# Side-chain replacements in an antibody Fv against a DUF1508 protein

The target is a bacterial DUF1508 domain-containing protein.

Target sequence: MSAKYEIFRSGHNSQYYFRLKAGNGEIILQSEGYQSKAGAQNGVGSVRQNSPYDHLYDRKTSSNGTPYFVLNATNGQIIGASQMYSSTSARDTGISSVKANGPTAPTVDLT

Starting Fv, with heavy (HC) and light (LC) chains each numbered sequentially: VH: EVQLVESGGGLVQPGGSLRLSCAASGFDIFLYWMHWVRQAPGKGLEWVAATKVFGGTTTYADSVKGRFTISADTSKNTAYLQMNSLRAEDTAVYYCAREDLRYEGGFAYWGQGTLVTVSS VL: DIQMTQSPSSLSASVGDRVTITCRASQSIDNYLAWYQQKPGKAPKLLIYSASTLQSGVPSRFSGSRSGTDFTLTISSLQPEDFATYYCQQYYSGYTFGQGTKVEIK

Predicted structure:
Amino acid sequence: MSAKYEIFRSGHNSQYYFRLKAGNGEIILQSEGYQSKAGAQNGVGSVRQNSPYDHLYDRKTSSNGTPYFVLNATNGQIIGASQMYSSTSARDTGISSVKANGPTAPTVDLT
Amino acid sequence: EVQLVESGGGLVQPGGSLRLSCAASGFDIFLYWMHWVRQAPGKGLEWVAATKVFGGTTTYADSVKGRFTISADTSKNTAYLQMNSLRAEDTAVYYCAREDLRYEGGFAYWGQGTLVTVSS
Amino acid sequence: DIQMTQSPSSLSASVGDRVTITCRASQSIDNYLAWYQQKPGKAPKLLIYSASTLQSGVPSRFSGSRSGTDFTLTISSLQPEDFATYYCQQYYSGYTFGQGTKVEIK
Repeated sequence: MSAKYEIFRSGHNSQYYFRLKAGNGEIILQSEGYQSKAGAQNGVGSVRQNSPYDHLYDRKTSSNGTPYFVLNATNGQIIGASQMYSSTSARDTGISSVKANGPTAPTVDLT
Repeated sequence: EVQLVESGGGLVQPGGSLRLSCAASGFDIFLYWMHWVRQAPGKGLEWVAATKVFGGTTTYADSVKGRFTISADTSKNTAYLQMNSLRAEDTAVYYCAREDLRYEGGFAYWGQGTLVTVSS
Repeated sequence: DIQMTQSPSSLSASVGDRVTITCRASQSIDNYLAWYQQKPGKAPKLLIYSASTLQSGVPSRFSGSRSGTDFTLTISSLQPEDFATYYCQQYYSGYTFGQGTKVEIK
């Protein structure tokens, strides 16, 4: 399978979300909730624009030592968050995957 | 390994307050919907409240709106349920649970529960 | 509010029996339905999500299906460890559990 963004509607609060899947089906980035599909579509556009730039990634560690990351827009707003990783090496591979797939992956509307 | 541990249950008088805690390990609660689900003795499951830090959203069952407040502290990796104006019908075992993503399924991880008894 | 009507409320069965439990949603919920098993004094255990997807580690004798707003949990050959209470749960809009089905030894 190929990398893709998926826009979907959560049962929770009836909000719209997006996620970026890598070619292996792994969810490498997930969004906050949006009040409209158009909002989620704009969020995908922001990830396409910002995902190439390493300085926009914050590399984080949870309180019990589990690595993850967030991606920021240039205005400082968090536009996506990763899943938990088993190691910092796996997290950094996840960042590389978002950089590679984020600018060009097609969008699938699951709503 | 994902674990959820509830605490803070006990005996309380009607009108009283309790705060429940759900300590999480093996994941960062920042990224996940965290839930409280209760079960009165001999009764079925009732969803109570949910929160997600990333996204800044909370939601409540109508039966607890205005009385209960769900929150999370990511620095302690812990979710909380503040229960005020408690009533006899709030007597239940309270579970915390982690919701997985919409297309990957419901609540795969649950704590062991903590008992709240509201009695004069 | 989406209501989940579960039937039967209880049933008696023997080891080896095929057991079928149903849930009806009050409106369309697509495939956003989960099934849980609960034994006395224990937390619920997720069996099925997305109406028909088996959770990791759950025996293949459990299966789920959907027809419109009707959802079915099937245990193809009941085992001694399957005597429990089963709940459905929608997660399409909010969260609503069915009232439960107790499966007892005949």

All structures and binding outcomes here are computed predictions, not measurements.

## HC T59D + LC Y95M

HC Thr59, in CDR-H2, rests against target Asn13, while LC Tyr95, in CDR-L3, touches and hydrogen-bonds to target His12. With both replacements in place, predicted binding is stronger than for the starting design.

HC Asp59 only grazes target Asn13, and LC Met95 meets target His12 without the hydrogen bond. These contacts don't explain the gain, and neither replacement can be credited alone. The variant becomes the template, the best design so far and the base for further replacements.

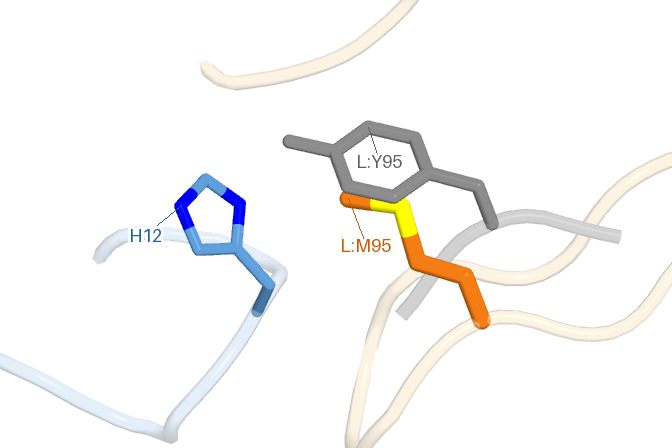
LC Y95M beside target His12, with the old side chain gray, the new one orange and the target blue. The close-ups each come from a single predicted structure, whose polar contacts are dashed; the text follows the consensus of the predictions, so the two can differ.

## HC L31V

HC Leu31, in CDR-H1, leans on target Met84. With valine here, predicted binding is about equal to the template's.

HC Val31 touches target Tyr68 and Ala81 instead, and its backbone hydrogen-bonds to target Gln30. Losses elsewhere, including HC Trp33's hydrogen bond to target Tyr17, may cancel any benefit. The template keeps leucine.

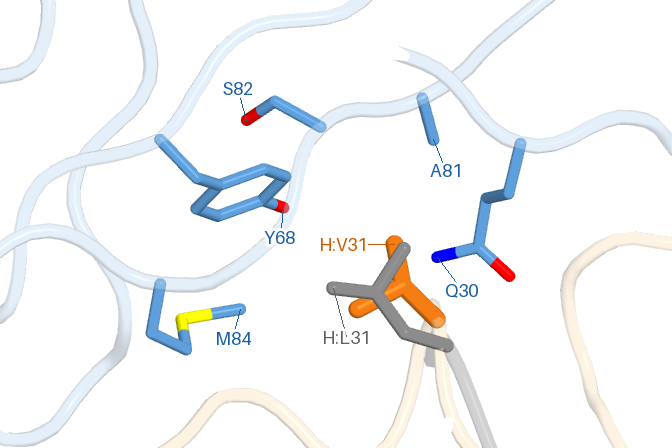
HC L31V with target Gln30, Tyr68, Ala81 and Met84.

## HC T57Y + LC Y32E

HC Thr57 brushes target Asn13 and Gln15, and LC Tyr32 just reaches target Arg9. Replacing both is predicted to impair binding.

Neither new side chain can be placed reliably, so it is unclear whether the added bulk or the added charge is responsible. Both are dropped.

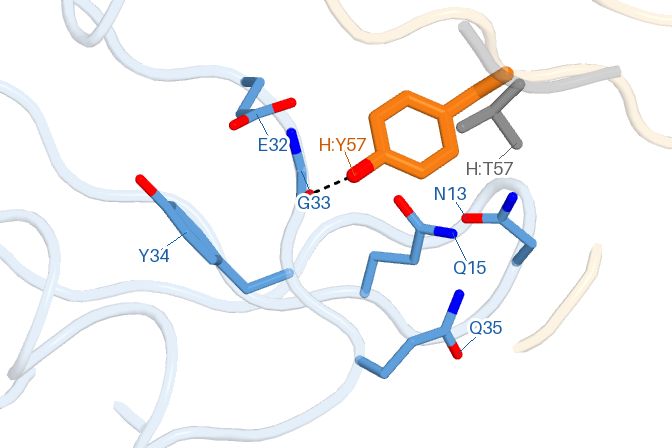
HC T57Y with target Asn13, Gln15 and Glu32 through Gln35.

## HC L101Y

HC Leu101, in CDR-H3, makes only glancing contact with target Phe8, Arg19 and Gln30. The modelled complex with tyrosine here is likely tighter than the template's.

HC Tyr101 lies against target Ile27 and Gln83, and HC Tyr103 gains a hydrogen bond to the backbone of target Ser31. The larger ring probably covers surface that leucine leaves unused. This variant becomes the template.

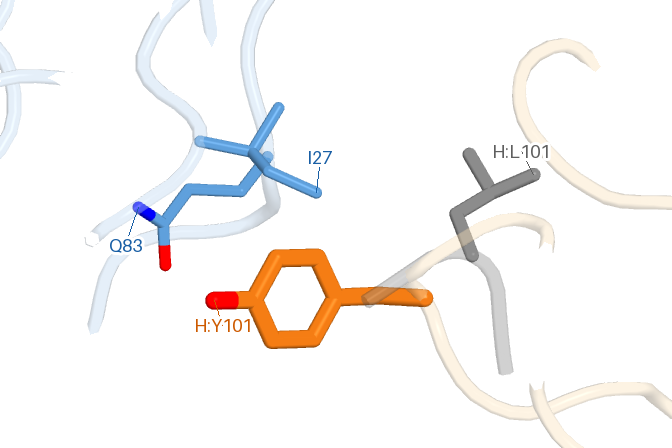
HC L101Y with target Ile27 and Gln83, the old binder overlaid on the new pose.

## HC R102T

Next along the loop, HC Arg102 touches target Ile27. Compared with the template, the threonine variant ranks higher for predicted binding.

HC Thr102 keeps that contact, and its backbone hydrogen-bonds to target Arg19. Removing a long, positive side chain may help the loop approach that positive target residue. The replacement is carried forward.

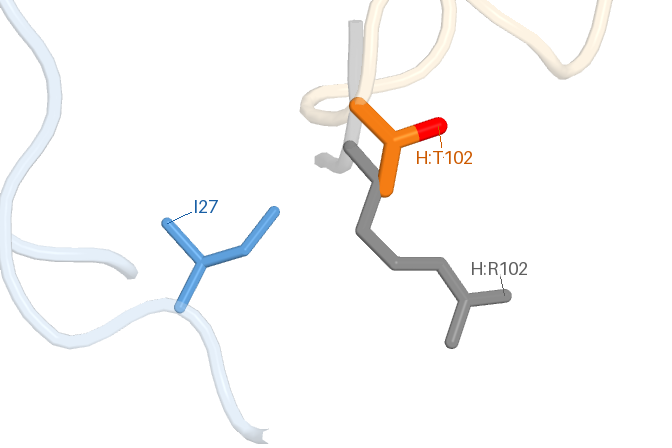
HC R102T beside target Ile27.

## HC F27Y + HC L31R

HC Phe27 skims target Asn64, while HC Leu31 now sits against target Tyr68 and Met84. This variant shows a large loss in predicted affinity.

HC Tyr27 stays peripheral, but HC Arg31 shifts to target Ser82 and Gln83, bonding to the serine's backbone. HC Asp28 loses its hold on target Tyr68, and HC Tyr101 its hydrogen bond to the backbone of target Ala81. A long, charged side chain probably suits this hydrophobic patch poorly, though arginine is not tested alone. The template stands.

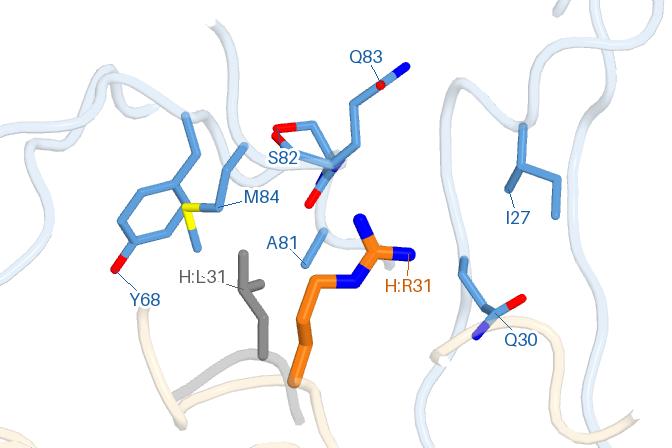
HC L31R with target Tyr68 and Ala81 through Met84.

## HC Y32W

HC Tyr32 also lies against target Met84. With tryptophan in its place, predicted binding is far weaker than the template's.

HC Trp32 finds no lasting contact. Despite some new packing elsewhere, hydrogen bonds from HC Thr58 to target Asn13 and from HC Tyr101 to target Ala81 disappear, suggesting that the bigger ring displaces neighbouring loops. Tyrosine stays.

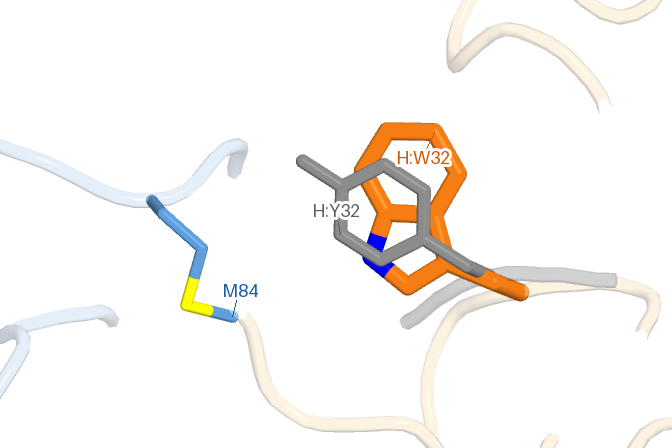
HC Y32W beside target Met84.

## HC F54L

HC Phe54, in CDR-H2, spreads across target Ser31, Glu32, Ile78, Gly80 and Ala81. The leucine variant's computed binding is worse than the template's.

HC Leu54 retains only target Ile78. Hydrophobicity alone seems insufficient: a flat ring probably fits better over the surface left open by small residues like glycine and alanine. The template is unchanged.

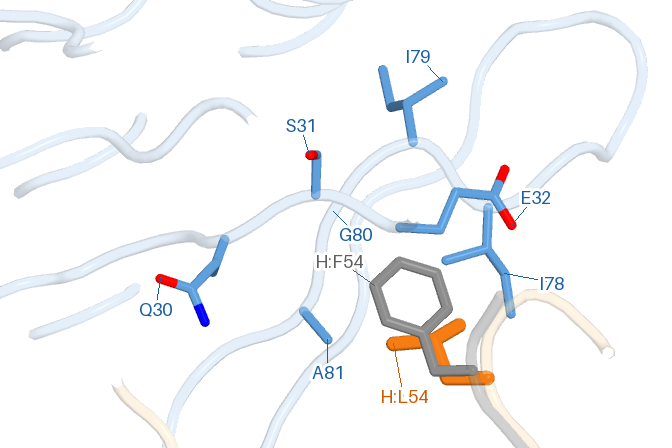
HC F54L with target Ser31, Glu32, Ile78, Gly80 and Ala81.

## HC F54S

Here the same HC Phe54 ring, covering the patch around target Gly80, gives way to a small polar side chain. The replacement is predicted to weaken binding.

HC Ser54 hydrogen-bonds to target Glu32, which also gains a salt bridge with HC Lys52. These polar links apparently cannot repay the loss of broad packing, so phenylalanine remains.

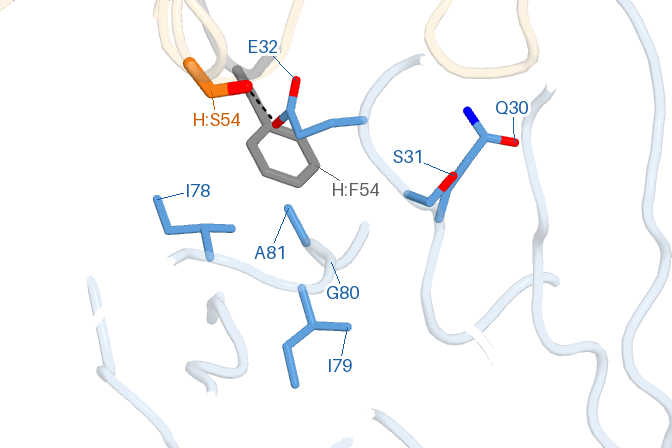
HC F54S with target Gln30 through Glu32 and Ile78 through Ala81.

## LC S93D

LC Ser93, in CDR-L3, sits at the fringe of target Gly11 and Ser14. The modelled complex with aspartate is likely no tighter or looser than the template's.

LC Asp93 is just as marginal, probably leaving its charge in water. The replacement is not kept.

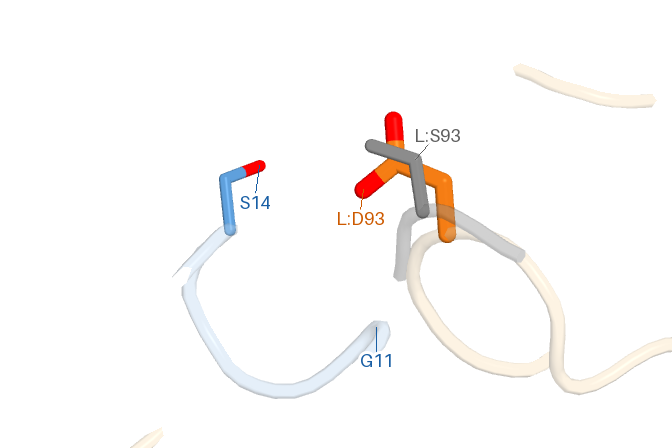
LC S93D near target Gly11 and Ser14.

## HC W33L

HC Trp33 presses against target His12. Set against the template, the leucine variant ranks lower for predicted binding.

HC Leu33 has no stable contact, HC Glu99 loses its hydrogen bond to target His12, and HC Thr58 loses its bond to target Asn13. The broad indole may hold this target loop in position for its polar partners. Tryptophan stays.

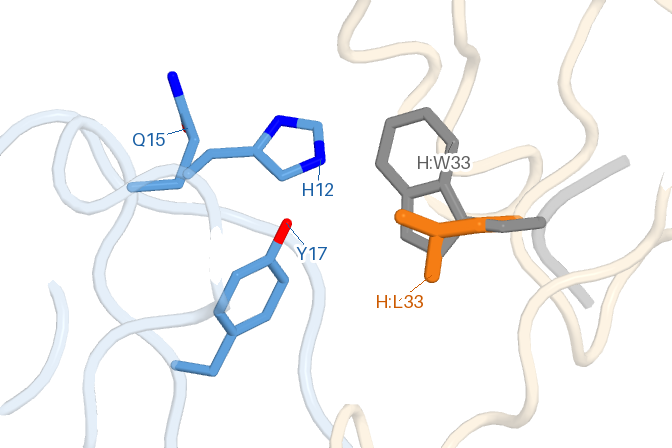
HC W33L with target His12, Gln15 and Tyr17.

## HC T57Q + HC T102M

HC Thr57 lightly touches target Asn13 and Gln15, while HC Thr102 contacts target Ile27 and bonds through its backbone to target Arg19. The variant brings a loss in predicted affinity.

HC Gln57 adds a hydrogen bond to target Gln15, and HC Met102 preserves threonine's interactions, so the contacts don't account for the decline. Neither replacement is adopted.

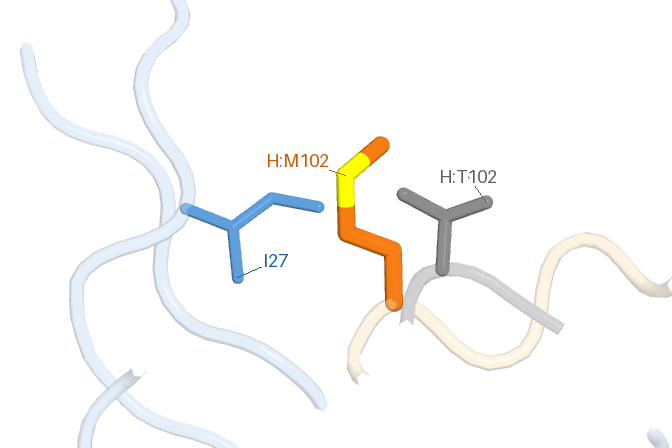
HC T102M beside target Ile27.

## HC L31V on the current template

HC Leu31 contacts target Tyr68 and Met84 in a template that has acquired HC L101Y + HC R102T since valine was first tried. With valine in place, predicted binding is stronger than the template's.

HC Val31 keeps those partners and adds target Ala81. HC Phe30 now reaches target Ile78, HC Tyr103 meets target Ser10, and HC Tyr101 bonds to the backbone of target Gln30. The shorter side chain may let the altered CDR-H3 seat more closely, which would explain why it makes no difference on the earlier template. This variant becomes the template.

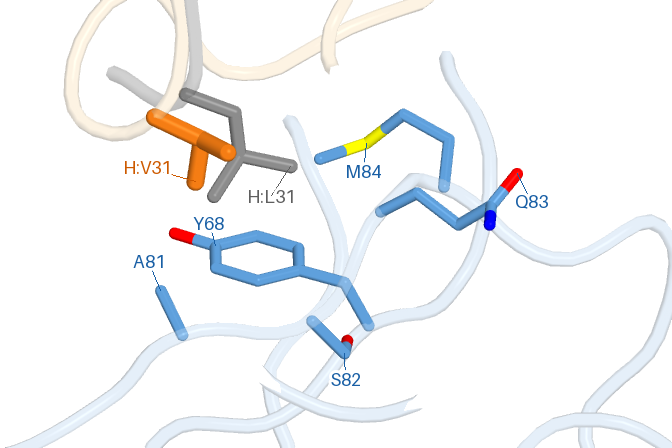
HC L31V with target Tyr68, Ala81 and Met84.

## HC E99V

HC Glu99, in CDR-H3, touches and hydrogen-bonds to target His12. With valine here, computed binding is far worse than the template's.

HC Val99 makes no persistent contact. New contacts appear elsewhere, but HC Thr102 leaves target Ile27 and HC Tyr103 leaves target Ser10. The carboxylate probably anchors the loop through a bond that valine's side chain cannot form. Glutamate stays.

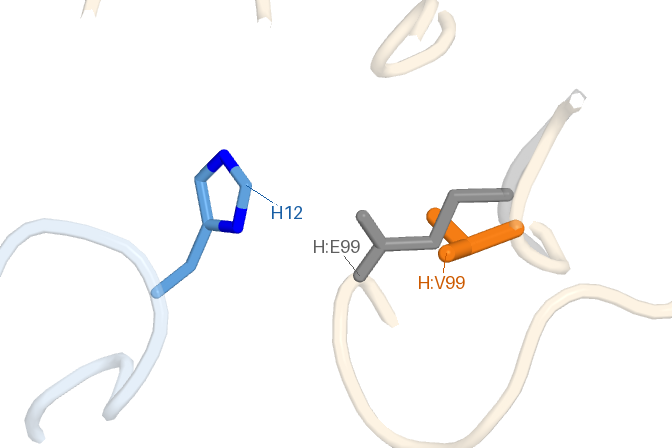
HC E99V beside target His12.

## HC F30L + LC G94L

HC Phe30 rests on target Ile78, and LC Gly94 grazes target Gly11. The modelled complex with both leucines is likely far looser than the template's.

HC Leu30 moves to target Lys60, HC Val31 loses target Met84, and LC Leu94 forms a backbone-to-backbone hydrogen bond with target Gly11. Disturbed CDR-H1 packing or the loss of glycine's flexibility could be responsible, and this variant cannot separate them. Both replacements are discarded.

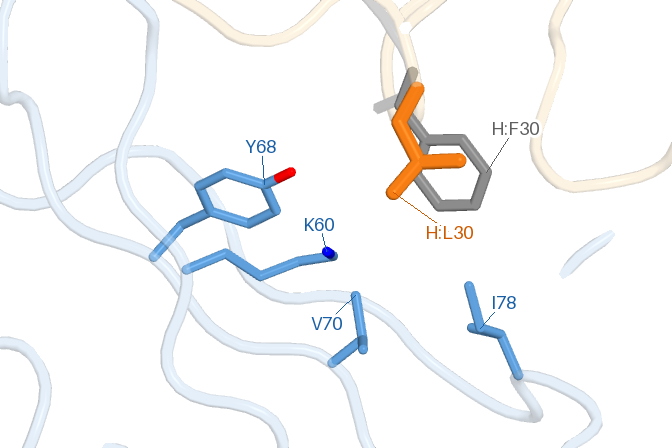
HC F30L with target Lys60, Tyr68, Val70 and Ile78.

## HC L31V + HC T59D + HC L101Y + HC R102T + LC Y95M

The best design overall carries these replacements. Its predicted binding is far better than the starting design's, and its interface is modelled with confidence.

Final sequence: VH: EVQLVESGGGLVQPGGSLRLSCAASGFDIFVYWMHWVRQAPGKGLEWVAATKVFGGTTDYADSVKGRFTISADTSKNTAYLQMNSLRAEDTAVYYCAREDYTYEGGFAYWGQGTLVTVSS VL: DIQMTQSPSSLSASVGDRVTITCRASQSIDNYLAWYQQKPGKAPKLLIYSASTLQSGVPSRFSGSRSGTDFTLTISSLQPEDFATYYCQQYYSGMTFGQGTKVEIK

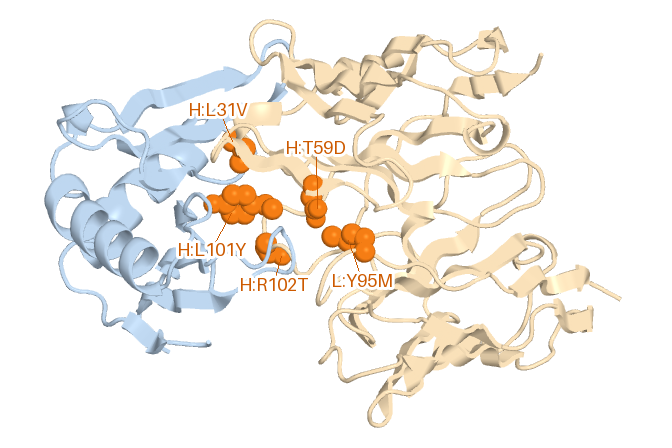
The final complex, with the target pale blue, the binder pale orange and the replaced side chains as orange spheres.

## What this target wants from a binder

The predictions favor an interface carried by the heavy chain. Aromatic rings do much of the packing: HC Phe54 over the patch around target Gly80, HC Tyr101 against target Ile27 and Gln83, HC Tyr32 on target Met84, and HC Trp33 on target His12. That histidine also appears to need a hydrogen-bonding partner, supplied by HC Glu99.

Beside these rings, compact side chains are favored: threonine at HC 102 and, with the altered CDR-H3, valine at HC 31. The final model also has HC Asp28 bonding to target Tyr68, HC Tyr103 against target Phe8, and a salt bridge from HC Glu104 to target Arg19, though no variant tests those positions.

The predictions argue against giving up the rings at HC 33 and 54, enlarging HC 32 to tryptophan, or putting valine at HC 99. Arginine at HC 31 and leucine at HC 30 are suspect too, but only from paired replacements. Trading broad packing for a new hydrogen bond is not favored, and a replacement that looks neutral can be worth retrying once nearby loops change.